# Mutating a minibinder against a Treponema EIIA component

The target is the ascorbate-specific PTS system EIIA component from an unclassified Treponema.

Target sequence: MEFIEYLLDNKAIEAGISVKDWKEAIREGGKLLLKQEVCNSNYIESIIKSCEENGPYFVIGEGIAMPHTRPEKGALGNGFALVTLNPPVFFDDPDNDPIDILIFMAAKNSSEHVEDLMCQIGDFCDDEDKLNSLRSLKTTEDVVAYFKTIKQ

Starting binder: MSKTARLLRFVFGMFLRVANRPNPSKKVLNEYVPALIKLAVELSKSSDPKERKIAKLVYELAMDSKERLEKGDPEPYDKKLADEILKLFQ

Co-folded model of the target and the binder:
Amino acid sequence: MEFIEYLLDNKAIEAGISVKDWKEAIREGGKLLLKQEVCNSNYIESIIKSCEENGPYFVIGEGIAMPHTRPEKGALGNGFALVTLNPPVFFDDPDNDPIDILIFMAAKNSSEHVEDLMCQIGDFCDDEDKLNSLRSLKTTEDVVAYFKTIKQ
Amino acid sequence: MSKTARLLRFVFGMFLRVANRPNPSKKVLNEYVPALIKLAVELSKSSDPKERKIAKLVYELAMDSKERLEKGDPEPYDKKLADEILKLFQ
Repeated sequence: MEFIEYLLDNKAIEAGISVKDWKEAIREGGKLLLKQEVCNSNYIESIIKSCEENGPYFVIGEGIAMPHTRPEKGALGNGFALVTLNPPVFFDDPDNDPIDILIFMAAKNSSEHVEDLMCQIGDFCDDEDKLNSLRSLKTTEDVVAYFKTIKQ
Repeated sequence: MSKTARLLRFVFGMFLRVANRPNPSKKVLNEYVPALIKLAVELSKSSDPKERKIAKLVYELAMDSKERLEKGDPEPYDKKLADEILKLFQ
């Protein structure tokens, strides 16, 4: 499973969406995972509950979050979803707020699956040129077109 | 860098980001410690001397952080050691 190819093949991208707050951001992006049947609704609500209890533990860089929780909370398979927000939203992480890129993951209850998906997200986020390009794109159609030029 | 090294860098970065919050969650930090230890042990087997050095230092940091978290230390990790590790990942 390759991150960009997965997103294209499963139509798991929604770009430039407007939401009221971080909870709506998680729920809207979570619908993409739910549609793929890689998690149940408890998984999505557990991400929100864990953030309320523990703070935004899934913020992984400036403007970037990786919403996820423990697989036993309702992960049913392996999958990704990508959401970009316009305007960006605050997650109570002053060093990294506001957040405009959300990369969702669900992985089967196996350390190997979790580690593989995290590695792929990390590799994507380490590419500053790809992140800058993504941030310049306003619609799902534009992001899909861009990703088609760089998937290899 | 090897896949194990890239993953360790990512997990280590997440650990540090959580640890540097004003009121870091001990629950979340304690969930990261075993992952850091596991990946450090895996990386210690690398044929690359730089990766083995990273593995040694991350292992030391993770074991020290485990103890700090158990004792309620307000500093959940050794900042000087973390800086050294980050330089090696560069």

All structures and binding outcomes here are computed predictions, not measurements.

## Round 1: phenylalanine 10 to isoleucine, valine 28 to methionine, leucine 39 to glutamine

Q: In the starting binder, our incumbent, Phe10 on helix 1 rests against the target's Ile60, Met66, Met118 and Gly122. On helix 2, Val28 meets target Asn54 and Tyr57, and Leu39 grazes Glu115. Do these mutations strengthen binding?

A: No, predicted binding stays about the same, and the incumbent remains. Ile10 only brushes its patch, Met28 keeps valine's partners, and Gln39 hydrogen-bonds to Glu115. Gains and losses may cancel.

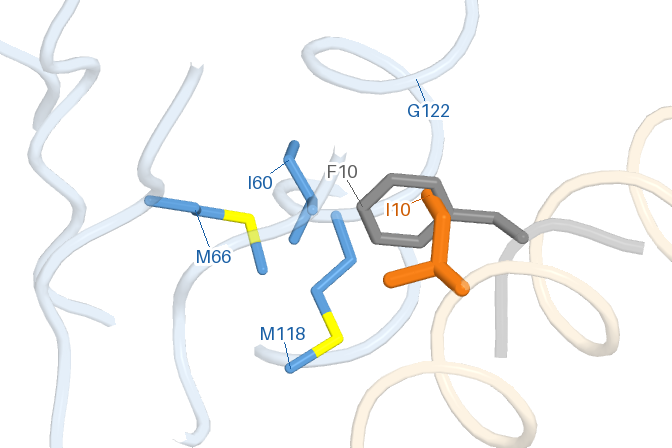
Phenylalanine 10 to isoleucine beside target Ile60, Met66, Met118 and Gly122, with the old side chain gray, the new orange and target residues blue. The close-ups each come from a single predicted structure, whose polar contacts are dashed; a bond that most other predictions lack is treated as absent in the text.

## Round 2: lysine 3 to glutamate, phenylalanine 10 to leucine, arginine 17 to aspartate, arginine 21 to leucine

Q: Besides Phe10's packing, this alters Lys3's salt bridge to target Asp116, Arg17's hydrogen bond to the Ile60 backbone, and loop residue Arg21's contacts with Pro56, Asp92 and Asp93. Is it tolerated without loss of affinity?

A: No, predicted affinity falls sharply, and no reliable pose emerges. Trading positive charges for negative ones probably repels this acidic surface.

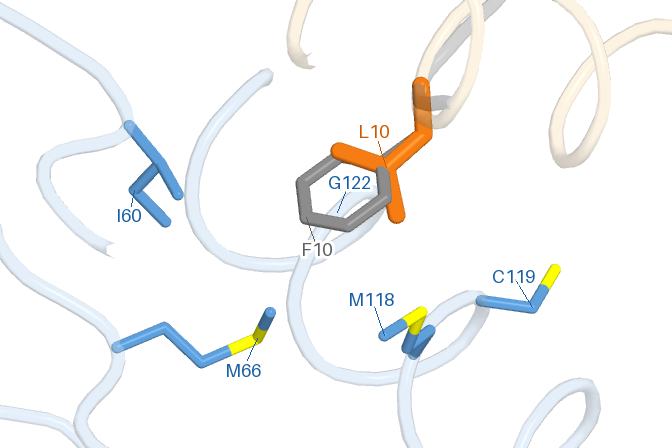
Phenylalanine 10 to leucine, overlaid on the earlier pose near target Ile60, Met66 and Met118.

## Round 3: arginine 9 to lysine, glutamate 42 to arginine

Q: The binder's Arg9 pairs with target Asp126, while its Glu42, on helix 2, sits near the like-charged Glu115. After these mutations, does it bind more or less avidly?

A: More avidly, the prediction suggests, and this becomes the incumbent. Lys9 hardly reaches Asp126, but Arg42 forms a salt bridge with Glu115. Turning repulsion into attraction is the likelier explanation, though neither mutation is tested alone.

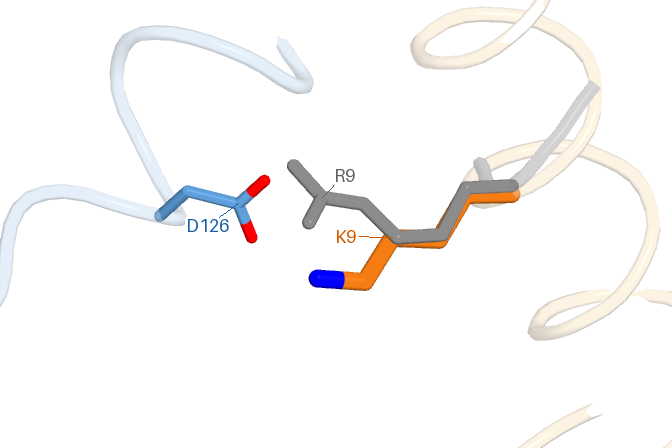
Arginine 9 to lysine beside target Asp126.

## Round 4: arginine 6 to alanine, methionine 14 to valine, arginine 21 to tryptophan, lysine 38 to tyrosine

Q: The binder's Arg6, Arg21 and Lys38 form salt bridges with target Asp123, Asp92 and Glu115, respectively, and its Met14 lies against Ile60 and Met66. Do these mutations strengthen binding?

A: No, modelled binding gets much weaker, with no trustworthy pose. Removing those charges while shortening a hydrophobic side chain plausibly costs too much.

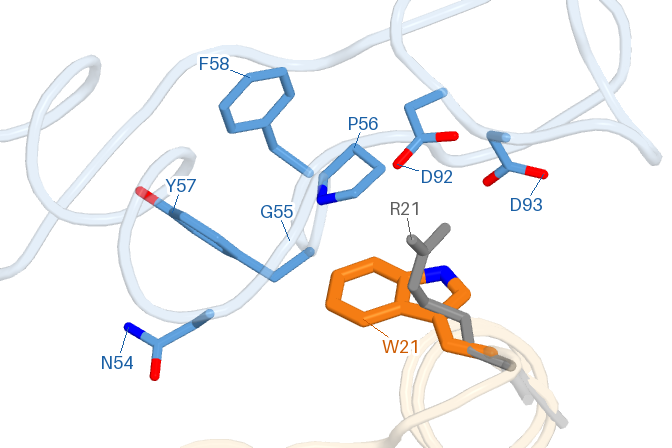
Arginine 21 to tryptophan, overlaid on the earlier pose near target Pro56, Asp92 and Asp93.

## Round 5: leucine 7 to glutamate, arginine 17 to threonine, arginine 21 to methionine, glutamate 31 to arginine

Q: The binder's Leu7 touches target Glu115 and Cys119, its Glu31 pairs with Arg70, and Arg17 and Arg21 hold the loops around Ile60 and Asp92. Is this set tolerated?

A: No, much of the predicted affinity is lost, and the binder's placement is uncertain. Glu7 and Arg31 would each face a like charge, which may contribute.

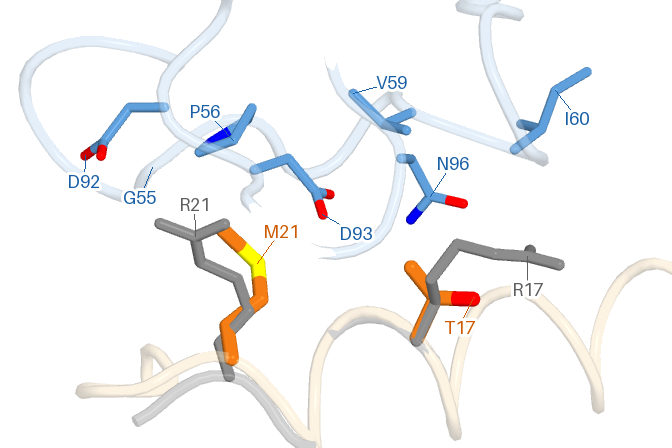
Arginine 21 to methionine and arginine 17 to threonine, overlaid on the earlier pose near target Pro56, Ile60 and Asp92.

## Round 6: arginine 17 to lysine, arginine 21 to serine, arginine 42 to glutamate

Q: These binder arginines engage target Ile60, Asp92 and Glu115, respectively. Without them, is binding more or less avid?

A: Far less avid, by prediction. Lys17 reaches Tyr57, the Val59 backbone and Asp93, Ser21 meets Asn54, and Glu42 has no stable partner. Losing the Arg42 salt bridge probably hurts, as may the binder's Met14 leaving Ile60.

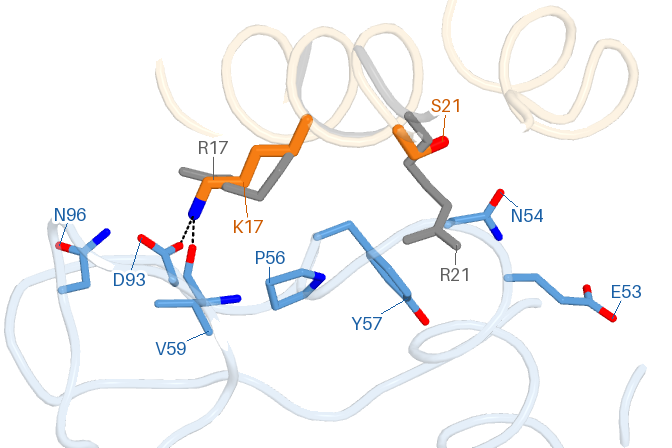
Arginine 17 to lysine and arginine 21 to serine near target Asn54, Tyr57, Val59 and Asp93, with the old binder overlaid on the new pose.

## Round 7: arginine 6 to lysine, lysine 9 to glutamate, phenylalanine 10 to glutamine, arginine 21 to asparagine

Q: The binder's Arg6 and Arg21 pair with target aspartates, Lys9 grazes Asp126, and Phe10 covers the Ile60 patch. Do these mutations strengthen binding?

A: No, computed binding is far weaker. The pose changes, and none of the new residues keeps steady contact. Polar glutamine likely suits the hydrophobic patch poorly.

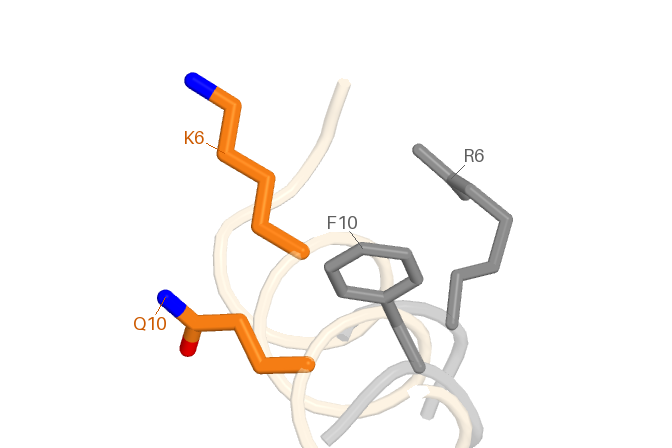
Phenylalanine 10 to glutamine and arginine 6 to lysine, with the old binder overlaid on the new pose and no target residue close enough to draw.

## Round 8: leucine 7 to alanine, phenylalanine 10 to alanine, lysine 38 to arginine

Q: The binder's Leu7 and Phe10 lie against the target helix carrying Met118 and Cys119, while Lys38 bonds to Ser111 and Glu115. Are these mutations tolerated?

A: No, expected affinity drops steeply, leaving no dependable pose. Arg38 keeps its charge, so the hydrophobic surface lost with the alanines is the stronger suspect.

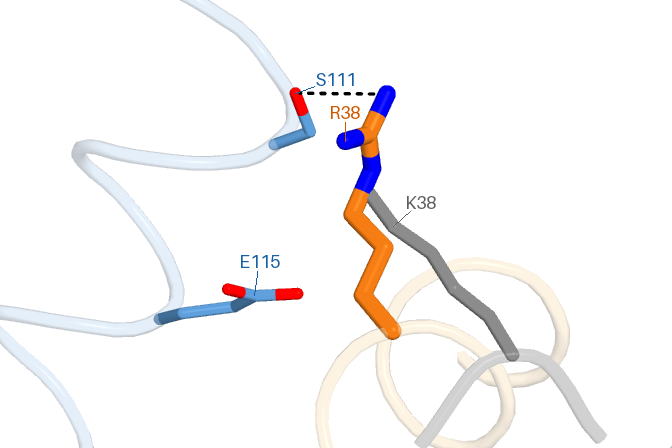
Lysine 38 to arginine beside target Ser111 and Glu115.

## Round 9: arginine 6 to histidine, leucine 7 to phenylalanine, phenylalanine 10 to isoleucine, valine 18 to methionine

Q: Along the binder's helix 1, these residues meet target Asp123, Cys119, the Ile60 patch and Tyr57, respectively. Does the variant bind more or less avidly?

A: Much less avidly, the model suggests, and no pose is convincing. Ile10 appeared in round 1 without such harm, so suspicion falls on the lost Arg6 charge, crowding at 7 or 18, or the combination.

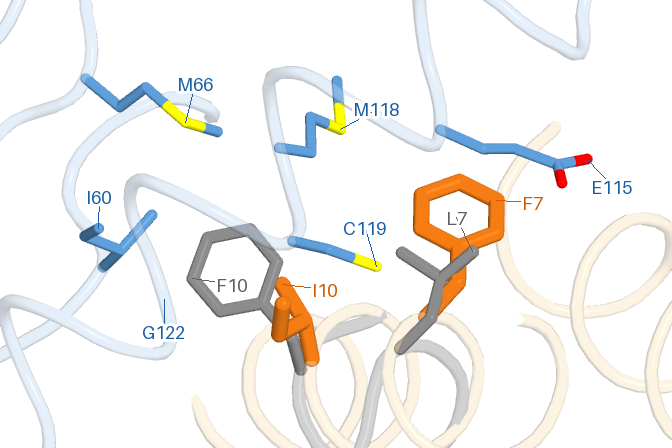
Phenylalanine 10 to isoleucine and leucine 7 to phenylalanine near target Ile60, Met66, Met118 and Cys119.

## Round 10: arginine 6 to tyrosine, arginine 17 to histidine, lysine 27 to glutamine, tyrosine 32 to glutamate

Q: The binder's Arg6 and Arg17 hold target Asp123 and Ile60. Its Lys27 skims Glu53 and Asn54, and Tyr32 skims Tyr57. Do these mutations strengthen binding?

A: No, predicted binding weakens greatly, without a credible pose. Every mutation makes the binder less positive, probably a poor match for this acidic face.

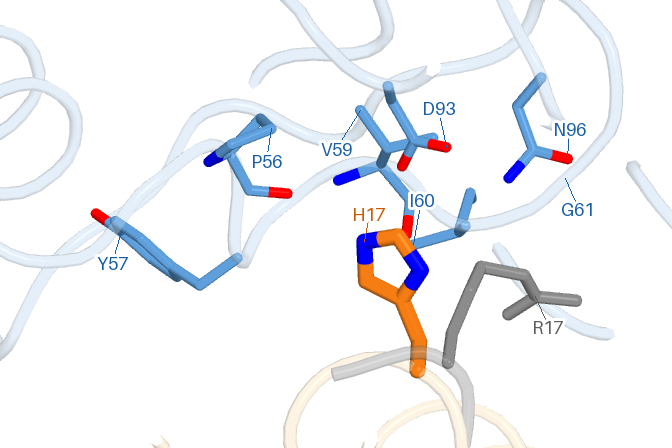
Arginine 17 to histidine, overlaid on the earlier pose near target Val59, Ile60 and Asp93.

## Round 11: lysine 3, arginine 6 and arginine 17 to asparagine, valine 28 to tyrosine

Q: These basic binder residues engage target Asp116, Asp123 and Ile60, while Val28 sits against Asn54 and Tyr57. Is this set tolerated?

A: No, computed affinity suffers badly, and the pose is unresolved. Short, neutral asparagine cannot form salt bridges, and Tyr28 may be too bulky.

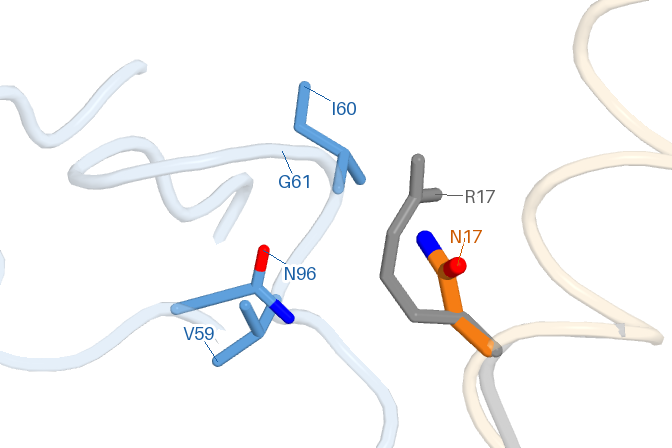
Arginine 17 to asparagine, overlaid on the earlier pose near target Val59, Ile60 and Gly61.

## Round 12: arginine 21 to leucine, proline 34 to alanine, leucine 61 to phenylalanine, lysine 79 to proline

Q: The binder's Arg21 touches target Pro56 and pairs with Asp92. The others, on helices 2, 3 and 4, make no lasting target contact. Is binding now more or less avid?

A: More avid, by prediction, and this is the new incumbent. Leu21 nestles against Pro56 and Asp93, the binder's Pro22 meets Pro94, and its Tyr32 hydrogen-bonds to the Tyr57 backbone. Packing may replace the salt bridge, though the other mutations could help by adjusting the fold. Round 2 therefore probably suffered from something besides Leu21.

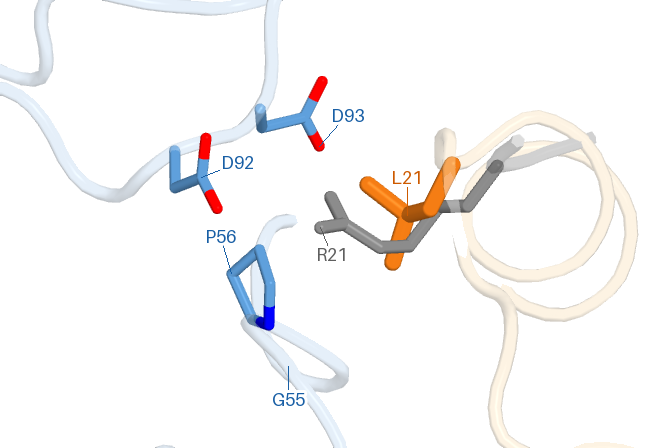
Arginine 21 to leucine beside target Pro56, Asp92 and Asp93.

## Round 13: asparagine 20 to tyrosine, leucine 21 to phenylalanine

Q: The binder's Asn20 grazes target Asp95, and Leu21 lies against Pro56 and Asp93. Do aromatic rings here strengthen binding?

A: No, modelled binding becomes much weaker. Tyr20 still only grazes Asp95, and Phe21 keeps Pro56 but loses Asp93. The binder's Pro22 and Met14 also leave Pro94 and Met66, suggesting that the added bulk disturbs the fit.

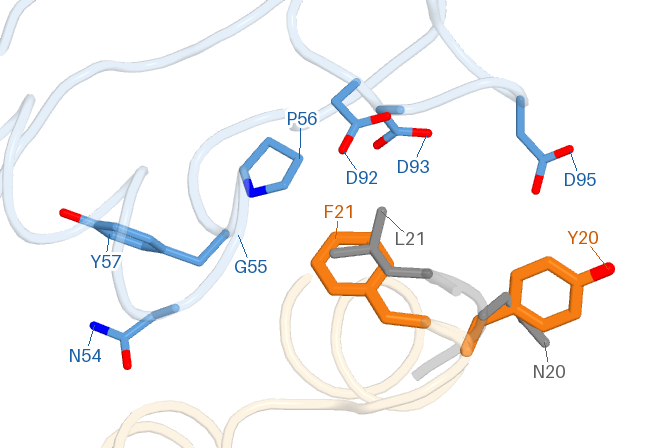
Leucine 21 to phenylalanine and asparagine 20 to tyrosine near target Pro56, Asp93 and Asp95.

## Round 14: phenylalanine 10 to leucine, valine 18 to lysine, tyrosine 32 to methionine

Q: The binder's Phe10 covers the target's Ile60 patch, while Val18 touches Tyr57 and Tyr32 bonds to its backbone. Are these mutations tolerated?

A: No, predicted affinity falls a long way. Leu10 keeps the patch except Met66, and Lys18 retains Tyr57 while bonding to the Asn54 backbone. Met32 cannot supply tyrosine's hydrogen bond, and the binder's Val28 leaves Tyr57, so a looser hold there may be responsible.

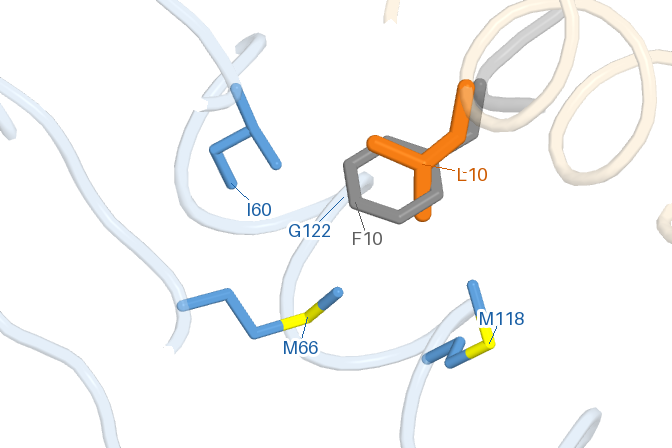
Phenylalanine 10 to leucine beside target Ile60, Met66, Met118 and Gly122.

## Round 15: arginine 17 to phenylalanine, lysine 27 to arginine, glutamate 31 to aspartate

Q: The binder's Arg17 bonds to the backbone of target Val59 and Ile60, Lys27 brushes Asn54, and Glu31 pairs with Arg70. Does the variant bind more or less avidly?

A: Far less avidly, the prediction indicates, with no settled pose. Phenylalanine's ring cannot make arginine's hydrogen bonds, and the shorter Asp31 may miss Arg70.

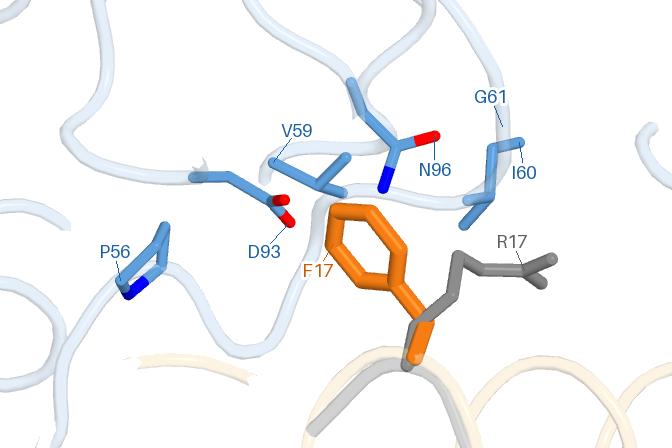
Arginine 17 to phenylalanine, overlaid on the earlier pose near target Val59, Ile60 and Gly61.

## Round 16: phenylalanine 10 to leucine, valine 11 to isoleucine, asparagine 30 to phenylalanine

Q: The binder's Phe10 sits on the target's Ile60 patch, while Val11 and Asn30 have no regular target partner. Do these mutations strengthen binding?

A: Yes, predicted binding strengthens, giving a new incumbent. Leu10 touches Ile60, Met118 and Gly122, Ile11 just reaches Met118, and Phe30 makes no steady contact. These contacts do not explain the gain, but they do suggest that Leu10 alone did not sink rounds 2 and 14.

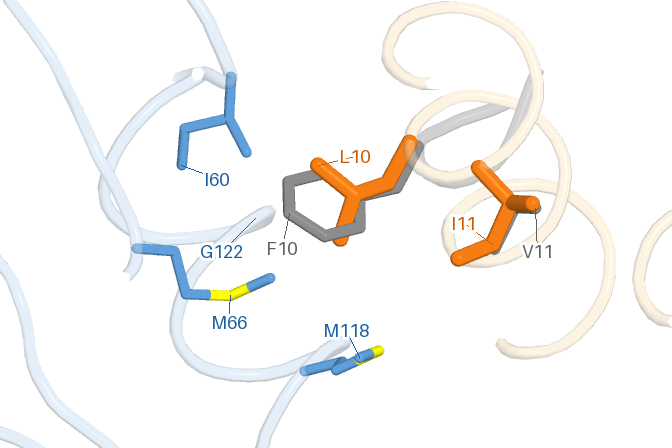
Phenylalanine 10 to leucine and valine 11 to isoleucine near target Ile60, Met66, Met118 and Gly122.

## What the target asks of a binder

The best design carries the mutations of rounds 3, 12 and 16. It is predicted to bind far better than the start, through a confidently modelled interface.

Final binder: MSKTARLLKLIFGMFLRVANLPNPSKKVLFEYVAALIKLAVRLSKSSDPKERKIAKLVYEFAMDSKERLEKGDPEPYDPKLADEILKLFQ

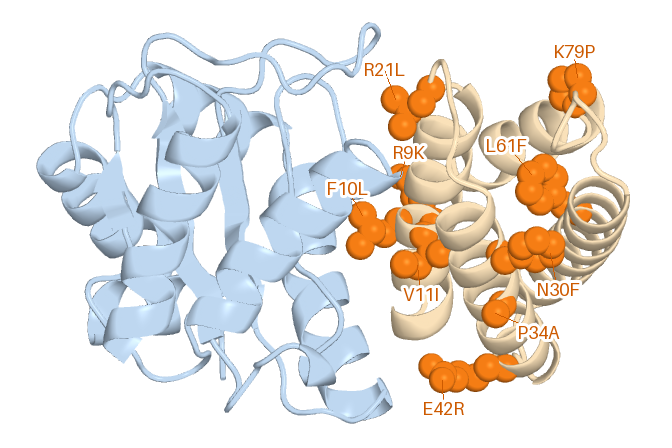
The final complex, with the target pale blue, the binder pale orange and side chains that differ from the start as orange spheres.

Because mutations always come in groups, advice on single positions is inference. The predictions favor positive binder residues at 3, 6, 9, 38 and 42, facing target Asp116, Asp123, Asp126 and Glu115, and glutamate at 31 opposite Arg70. They favor hydrophobic packing from Leu7, leucine or phenylalanine at 10, and Met14 across the surface from Glu115 and Met118 to Ile60 and Met66.

At the target's loops, they favor binder Arg17 bonding to the Ile60 backbone, Leu21 against Pro56, Ser25 bonding to Asn54, and Val18, Val28 and Tyr32 around Tyr57.

They disfavor acidic residues facing the target's carboxylates, small or polar residues at 7 and 10, and aromatic bulk at 20 and 21. Every variant that replaces Arg6, Leu7 or Arg17 is predicted to bind far worse.